Substitutions in a nanobody against a TPR repeat protein

The surface covered by this nanobody lay across the helices and connecting loops of a TPR repeat-containing protein from Methanohalophilus. It mixed aromatic and aliphatic side chains with polar and acidic ones, and the binder met it mainly through CDR2 and CDR3. All structures here were predicted, and every statement about binding rests on computation from those structures, not on measurement.

The target sequence, possibly one domain of the protein, was: MEGMAAEKWFQLGFHAEYPEDKIRCYSRVLEVEKDSLIWDNEAIALVWTNKGIAHSDLTEYQEAIRCFDHALELDGNNPDIWYNRGIVYS

The starting nanobody was: QVQLVESVGGLVQPGDSLRLSCAASGPTDSIKVMAWFRQVPGKEREFVSHISRSNITLYADSVEGRFTISRDSAKRTVYLQMNTLAPEDTAAYYCAAAKTRSAGLDRPEKYDSWGQGTLVTVSS

In silico complex, binder last:
């Protein structure tokens, strides 16, 4: 059931209208996913990336960078993560 | 190059179900995500659903609870089960594949390979 809980939080975060709600939902994914067999490193990296984008939308750039750095630890060759991180420094 | 071929769509009544499939061929080990999009003429392609190779799914709000994306054990075919179809579901449905997991996988430009599309018509 924890895997389904993480997937539901991910769905809610994706559809949330406001970045604060996205951050809450994605943080819940990161909290509960460790009990699931289907959330591999690339999937977790995507959650960190989405959380970082939401922080960036709130102009919380230090938090955004920390999120992207977490994502890069998990999926370091992913060009999308590097792209989003680079936008923060622009 | 990855090639994607959708099943034949169809004409159905409101409330009916229809199942689409998309068979992938070529260097399919490079695929990280497969997705369905749809397009009404004159409009942009609209995200419907995607599934990762670890079976994590995402749905557009408009189809959640009615549509289910899945894939076979060989990870070469993706399916879209469409239940409780309504006239607003009428569209050309496209299968897509991406080699990169990205935050914007609800956007068509993030996908590397596309099927030719299949028409689903829900009578009104």
């Amino acid at each position: 059931m924890e895997g389904m809980a993480a997937e539901k939080w991910f769905q809610l975060g994706f559809h949330a209208e406001y970045p604060e709600d996205k951050i809450r939902c994605y943080s819940r994914v990161l909290e509960v996913e460790k009990d699931s067999l289907i959330w591999d490193n690339e999937a977790i990296a995507l959650v960190w990336t989405n959380k970082g984008i939401a922080h960036s939308d709130l102009t919380e750039y230090q938090e955004a960078i920390r999120c992207f750095d977490h994502a890069l630890e998990l999926d370091g060759n992913n060009p999308d993560i590097w792209y989003n991180r680079g936008i923060v420094y622009s | 190059q990855v090639q994607l071929v959708e099943s034949v769509g169809g004409l159905v009544q409101p409330g009916d179900s229809l199942r689409l499939s998309c068979a992938a061929s070529g260097p399919t080990d490079s695929i990280k995500v497969m997705a369905w999009f749809r397009q009404v003429p004159g409009k942009e392609r609209e995200f419907v659903s995607h599934i990762s190779r670890s079976n994590i799914t995402l749905y557009a709000d408009s189809v959640e609870g009615r549509f289910t994306i899945s894939r076979d054990s060989a990870k070469r075919t993706v399916y879209l089960q469409m239940n409780t179809l309504a006239p607003e579901d009428t569209a050309a449905y496209y299968c897509a594949a991406a080699k990169t997991r990205s935050a914007g996988l609800d956007r068509p430009e993030k996908y590397d390979s596309w099927g030719q599309g299949t028409l689903v018509t829900v009578s009104s």

Residues are numbered sequentially along each chain, without an antibody numbering scheme. Each round altered the running best and was compared with it.

The first round made N55D+Y59A in CDR2. The binder's N55 had only grazed target E7, while the backbone of Y59 hydrogen-bonded to target Q11 and H15. Computed binding went down sharply, and no reliable pose emerged. A new negative charge near E7 or the loss of the tyrosine ring could have been responsible.

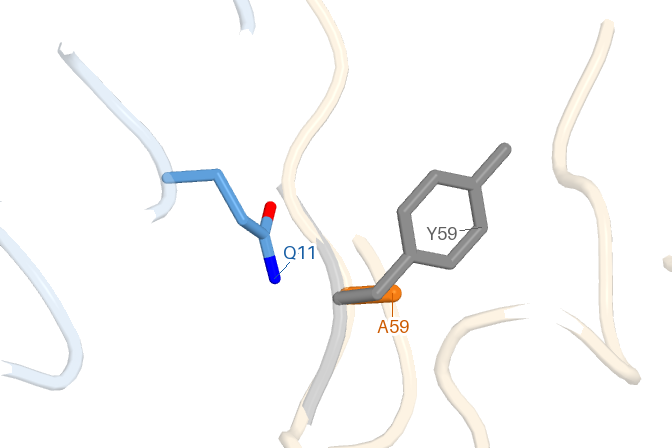
Y59A near target Q11, with the variant laid onto the earlier design's pose and the old side chain in gray, the new one in orange and the target in blue. Throughout, dashed lines are the polar contacts of just the one model drawn; the text follows the consensus of the predictions, so the two can differ.

Round 2 tried T100I in CDR3, where threonine rested against target P79. The variant ranked better and became the running best. Isoleucine kept the same contact, and replacing a hydroxyl with hydrocarbon probably suited the nonpolar proline ring.

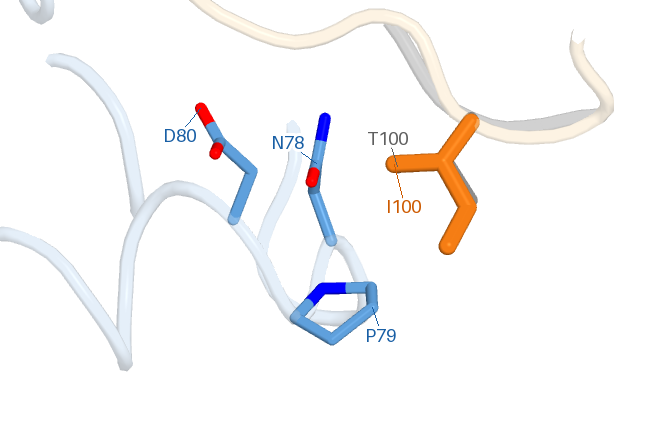
T100I beside target N78, P79 and D80.

Round 3 combined S54Y+R101G. In CDR2, S54 hydrogen-bonded to the backbone of target I38. In CDR3, R101 formed a salt bridge with target D40, lay against E42 and A43, and bonded to N78 through its backbone. The pair underperformed badly in silico and could not be placed with confidence. Tyrosine may have crowded the serine's site, or glycine may have cost CDR3 both packing and rigidity.

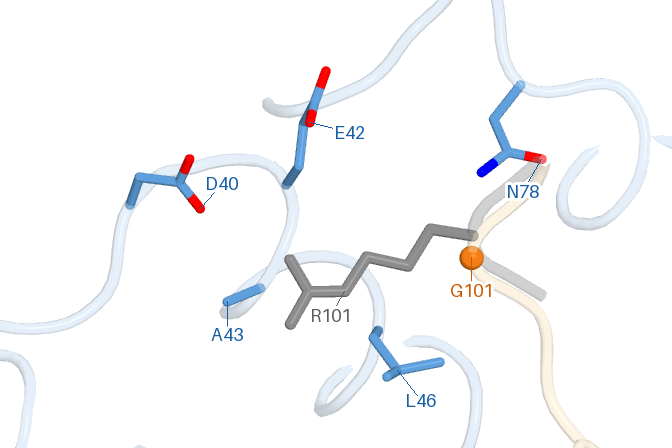
R101G with target D40, E42, A43, L46 and N78.

In round 4, R101K exchanged that same arginine, the partner of target D40, for another cation. It ranked far worse. Lysine kept the salt bridge, the E42 contact and the backbone bond to N78, but no longer touched A43. Charge alone was apparently insufficient, and the broad, flat end of arginine may have covered this surface better.

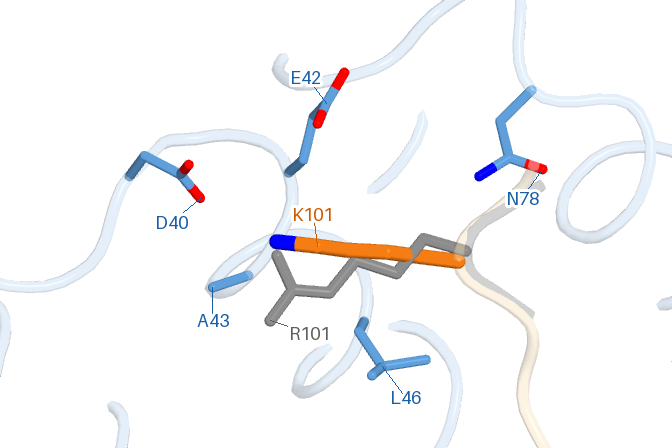
R101K with target D40, E42, A43, L46 and N78.

L58P+I100M followed in round 5. The binder's L58 sat against target F10, Q11 and F14, and I100 against P79. Computed binding fell steeply, with no dependable pose. Proline could have distorted the CDR2 strand and withdrawn leucine from the two phenylalanines, although the methionine's share was unknown.

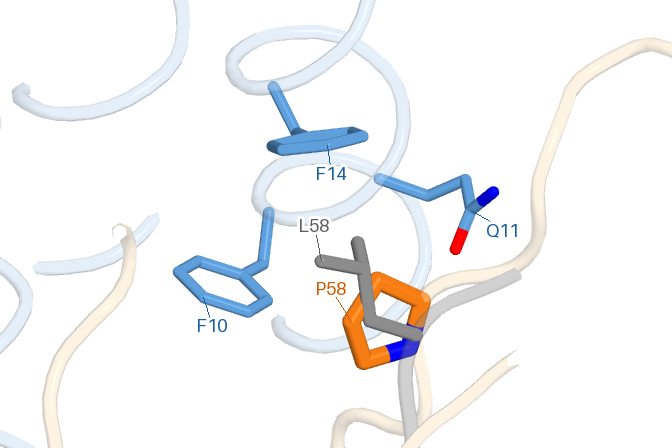
L58P near target F10, Q11 and F14, with the variant laid onto the earlier design's pose.

Round 6 introduced A103L, at a CDR3 residue whose backbone hydrogen-bonded to target D80. This ranked far worse, and the complex could not be modelled confidently. A backbone bond holds a residue close to its partner, so there was probably too little room for leucine.

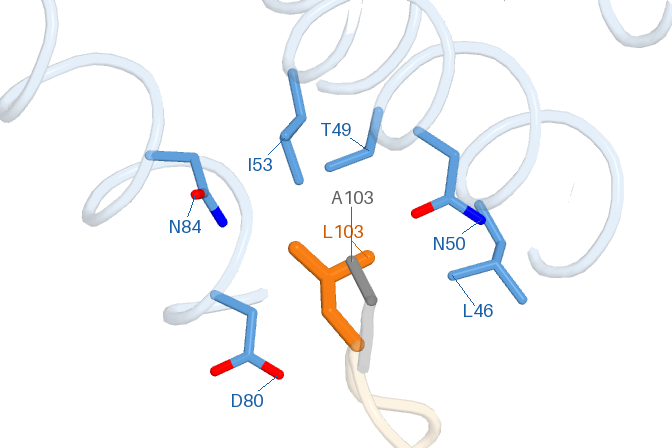
A103L among target L46, T49, N50, I53, D80 and N84.

Round 7 paired Y59L+I100V, changing the binder residue whose backbone held target Q11 and H15 and the one that touched P79. The variant underperformed in silico. Those contacts survived, but the framework's E64 lost its hydrogen bond to target Q11. The tyrosine may have supported that neighboring bond, or valine may have covered the proline less fully.

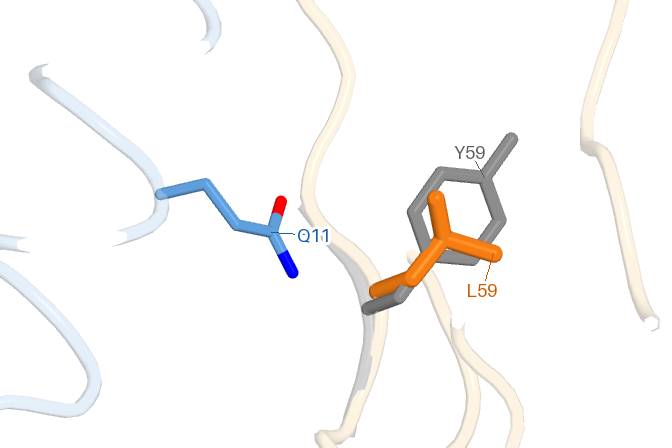
Y59L beside target Q11.

In round 8, D106R reversed the charge of a CDR3 residue lying against target F14. Computed binding dropped a long way, and the pose became uncertain. Arginine can pair well with aromatic rings, so the earlier contact did not explain this. Its size or its effect on the loop's shape may have mattered.

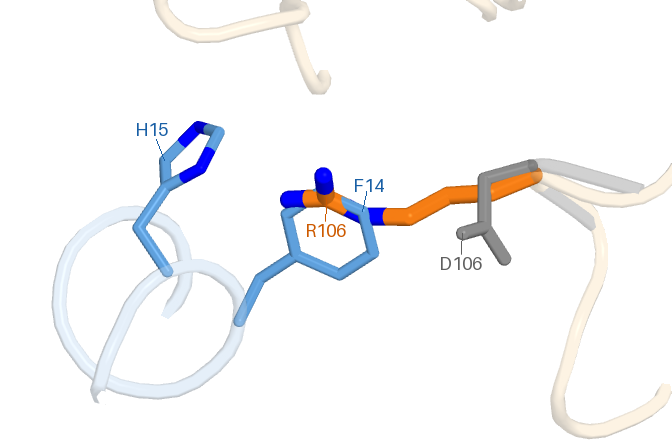
D106R near target F14 and H15, with the variant laid onto the earlier design's pose.

Round 9 made Y59F+R101P, at the binder positions that bonded through their backbones to target Q11 and H15 and to N78, respectively. The design ranked much worse and gave no trustworthy pose. Phenylalanine removed only a hydroxyl, whereas proline removed the backbone NH and the charge facing target D40. Proline was thus the likelier cause, though neither was tested alone.

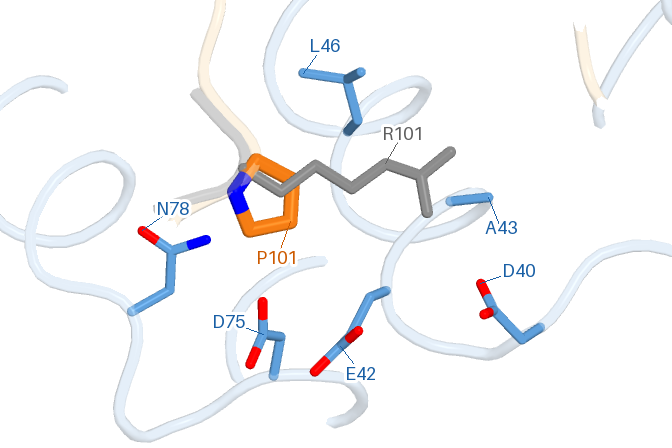
R101P with target D40, E42, A43, L46, D75 and N78.

Round 10 tested L58W+Y59V, the adjacent CDR2 residues that covered target F10, Q11 and F14 and bonded to Q11 and H15. It underperformed by a wide margin in silico, without a credible placement. Tryptophan may have been too large to lie against this helix, and valine also took away the neighboring ring.

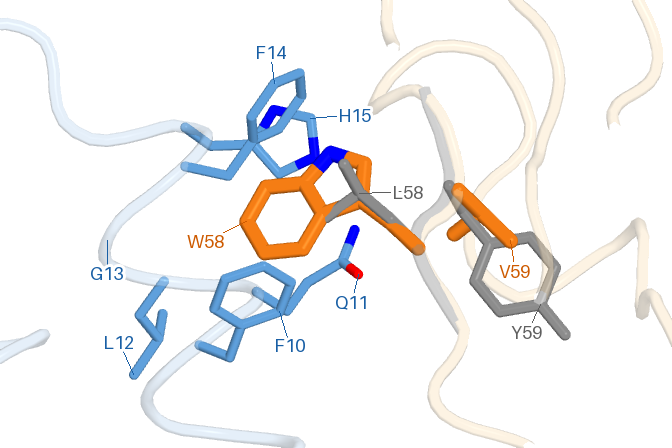
L58W+Y59V along target residues F10 to H15, with the variant laid onto the earlier design's pose.

A103S, in round 11, returned to the alanine whose backbone bonded to target D80. Computed binding was essentially unchanged, and the substitution was not retained. Serine preserved that bond and added hydrogen bonds to target D80 and N84. It seemed small enough to fit where leucine had not, but its new bonds may only have repaid the cost of taking a hydroxyl out of water.

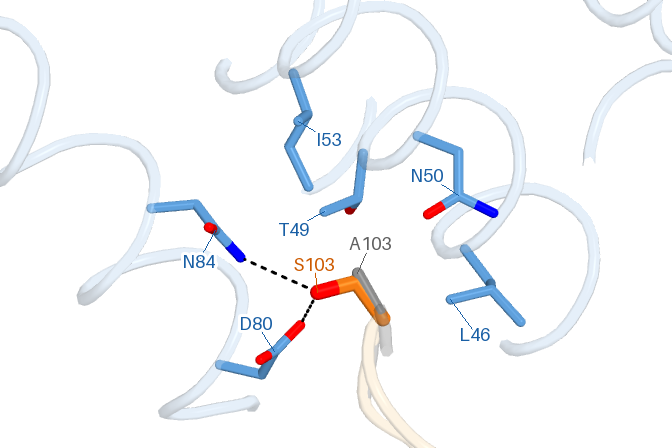
A103S among target L46, T49, N50, I53, D80 and N84.

Round 12 made S102N, at the neighboring CDR3 serine that leaned on target D80. The variant ranked worse. Asparagine still touched D80, and the binder's R101 and L105 gained contact with target L46. These contacts did not account for the decline, though the larger side chain may have shifted the loop unfavorably.

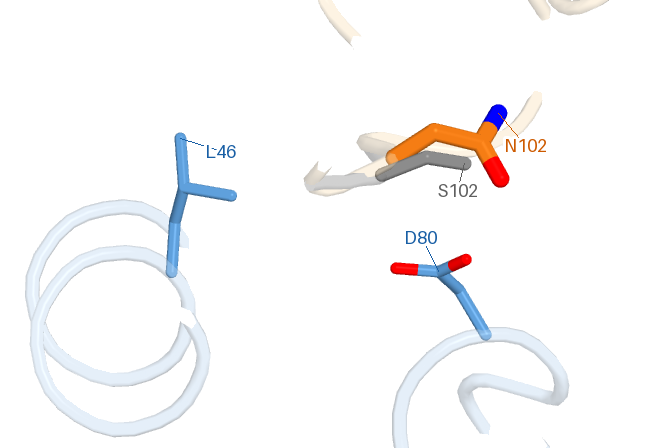
S102N near target L46 and D80.

Round 13 brought R101Y+D106E. The binder's arginine had bridged to target D40 and touched E42 and A43, while its aspartate touched F14. The pair outperformed the running best by a wide margin in silico and replaced it. Y101 gave up the salt bridge but covered target E42, A43 and now L46, keeping the backbone bond to N78. E106 remained against F14. A broad ring may have suited this patch better than a charge, consistent with the lysine result, but the gain could not be divided between the substitutions.

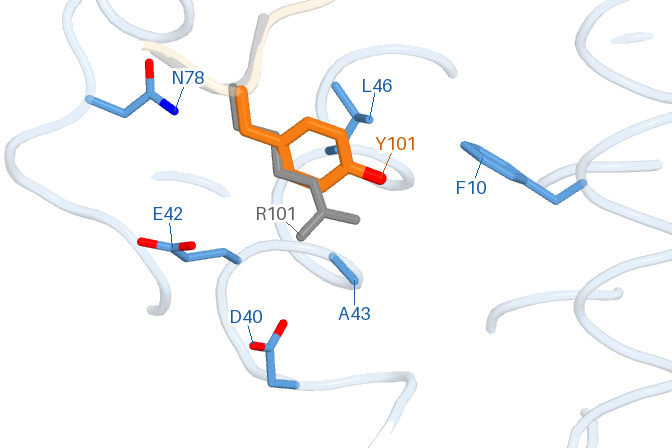
R101Y with target F10, D40, E42, A43, L46 and N78.

In round 14, S54L+I100S changed the binder serine that touched target I38 and bonded to its backbone, along with the isoleucine on P79. Computed binding went down heavily, and no convincing pose remained. Leucine could not supply the serine's side-chain hydrogen bond, and serine offered the proline little nonpolar surface. Either loss could have mattered.

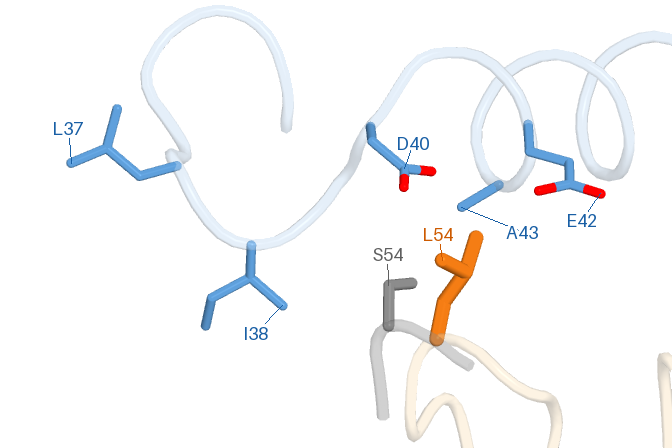
S54L near target L37, I38, D40, E42 and A43.

Round 15 made Y101L alone, replacing the binder ring that lay over target E42, A43 and L46. It ranked worse. Leucine held E42, L46 and the backbone bond to N78 but, like lysine, missed A43. In CDR2, S54 and I56 also lost their hold on target I38. This suggested that the ring's shape helped seat the binder in a way that hydrophobicity alone did not.

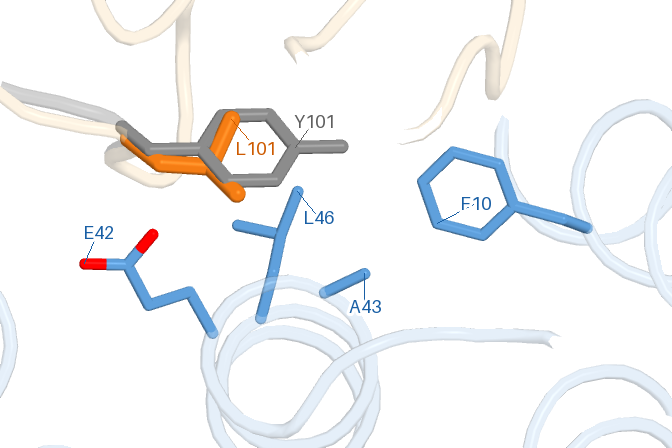
Y101L with target F10, E42, A43 and L46.

Round 16 combined I56Y+Y59T. The binder's I56 nestled among target F10, I38, W39 and A43, and Y59 made its backbone bonds to Q11 and H15. The variant underperformed severely in silico. Y56 hydrogen-bonded to the target backbone at I38 and D40 and touched W39 and A43, but no longer packed against F10 or I38. T59 kept only the H15 bond, and the binder's S54 moved from I38 to D40. The new polar contacts apparently did not compensate for a displaced CDR2.

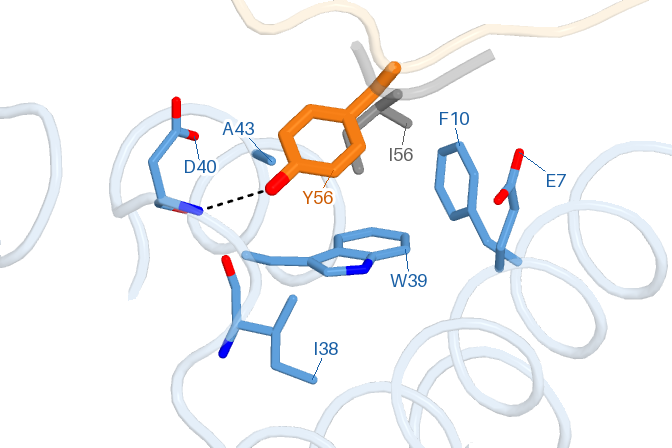
I56Y among target E7, F10, I38, W39, D40 and A43.

N55S+I56V came in round 17. The binder's N55 scarcely reached target E7, while I56 occupied the patch formed by F10, I38, W39 and A43. Computed binding went up, making this the running best. S55 just brushed I38, and V56 kept F10, I38 and W39 while releasing A43. The smaller side chains may have let CDR2 settle more comfortably, but the contacts showed no clear gain and neither substitution was isolated.

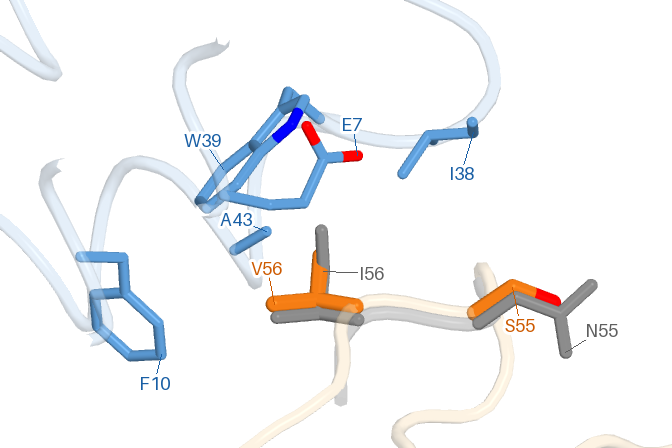
N55S+I56V with target E7, F10, I38, W39 and A43.

Round 18 placed S102W at the binder serine next to target D80. It ranked far worse. Tryptophan still touched D80 and the binder's T57 gained a backbone bond to target E7, but K110 lost its salt bridge to D80 and framework F47 left target F14. Together with the asparagine result, this suggested that added bulk here disturbed the wider interface.

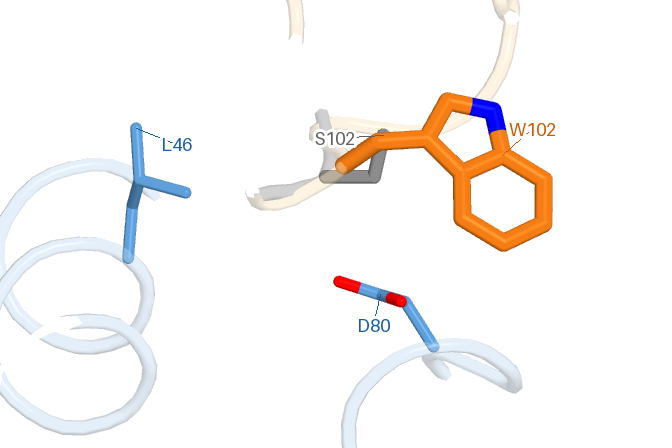
S102W near target L46 and D80.

Round 19 tried I100R, at the binder's contact with target P79. Computed binding went down sharply. Arginine still reached P79 and the T57 bond to target E7 again appeared, but the binder's F47 lost target F14. A long, charged side chain was probably a poorer partner for proline than compact isoleucine.

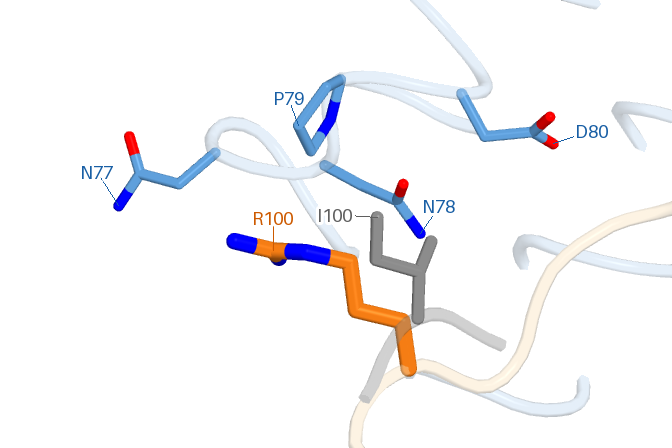
I100R beside target N77, N78, P79 and D80.

The best design overall came from round 17 and carried N55S+I56V+T100I+R101Y+D106E. It ranked far better than the starting nanobody, and its interface was predicted with confidence.

Its sequence was: QVQLVESVGGLVQPGDSLRLSCAASGPTDSIKVMAWFRQVPGKEREFVSHISRSSVTLYADSVEGRFTISRDSAKRTVYLQMNTLAPEDTAAYYCAAAKIYSAGLERPEKYDSWGQGTLVTVSS

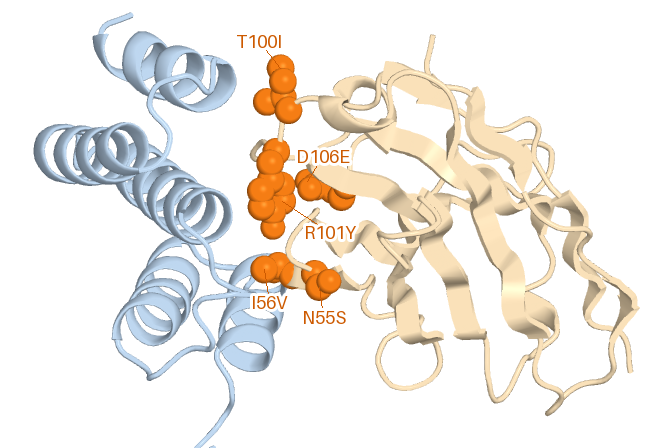
The whole final complex, with the target in pale blue, the binder in pale orange and side chains that differ from the start as orange spheres.

In CDR3, the predictions favored isoleucine at position 100 against target P79, and tyrosine at 101 across target E42, A43 and L46. Near target D80 they favored small residues, serine at binder position 102 and alanine or serine at 103, with the salt bridge from K110 intact. Position 106, against target F14, was acidic in every leading design.

In CDR2, the favored design kept S54 for the target's I38 backbone, a small serine at 55, and aliphatic V56 and L58 over the patch of target F10, F14, I38 and W39. Y59 bonded through its backbone to target Q11 and H15. Every variant replacing it ranked worse, although each carried another substitution. Around these loops, the binder's K32 paired with target E42, F47 touched F14, D61 bonded to H15, and E64 engaged K8 and Q11.

The predictions argued against bulk at binder positions 102 and 103, arginine at 100 or 106, and lysine or leucine at 101. Less certainly, they disfavored large residues at 54, 56 and 58 and proline at 58 or 101. Overall, they favored side chains that fitted the target's nonpolar patches while preserving the backbone hydrogen bonds, and extra polar contacts did not by themselves raise computed binding.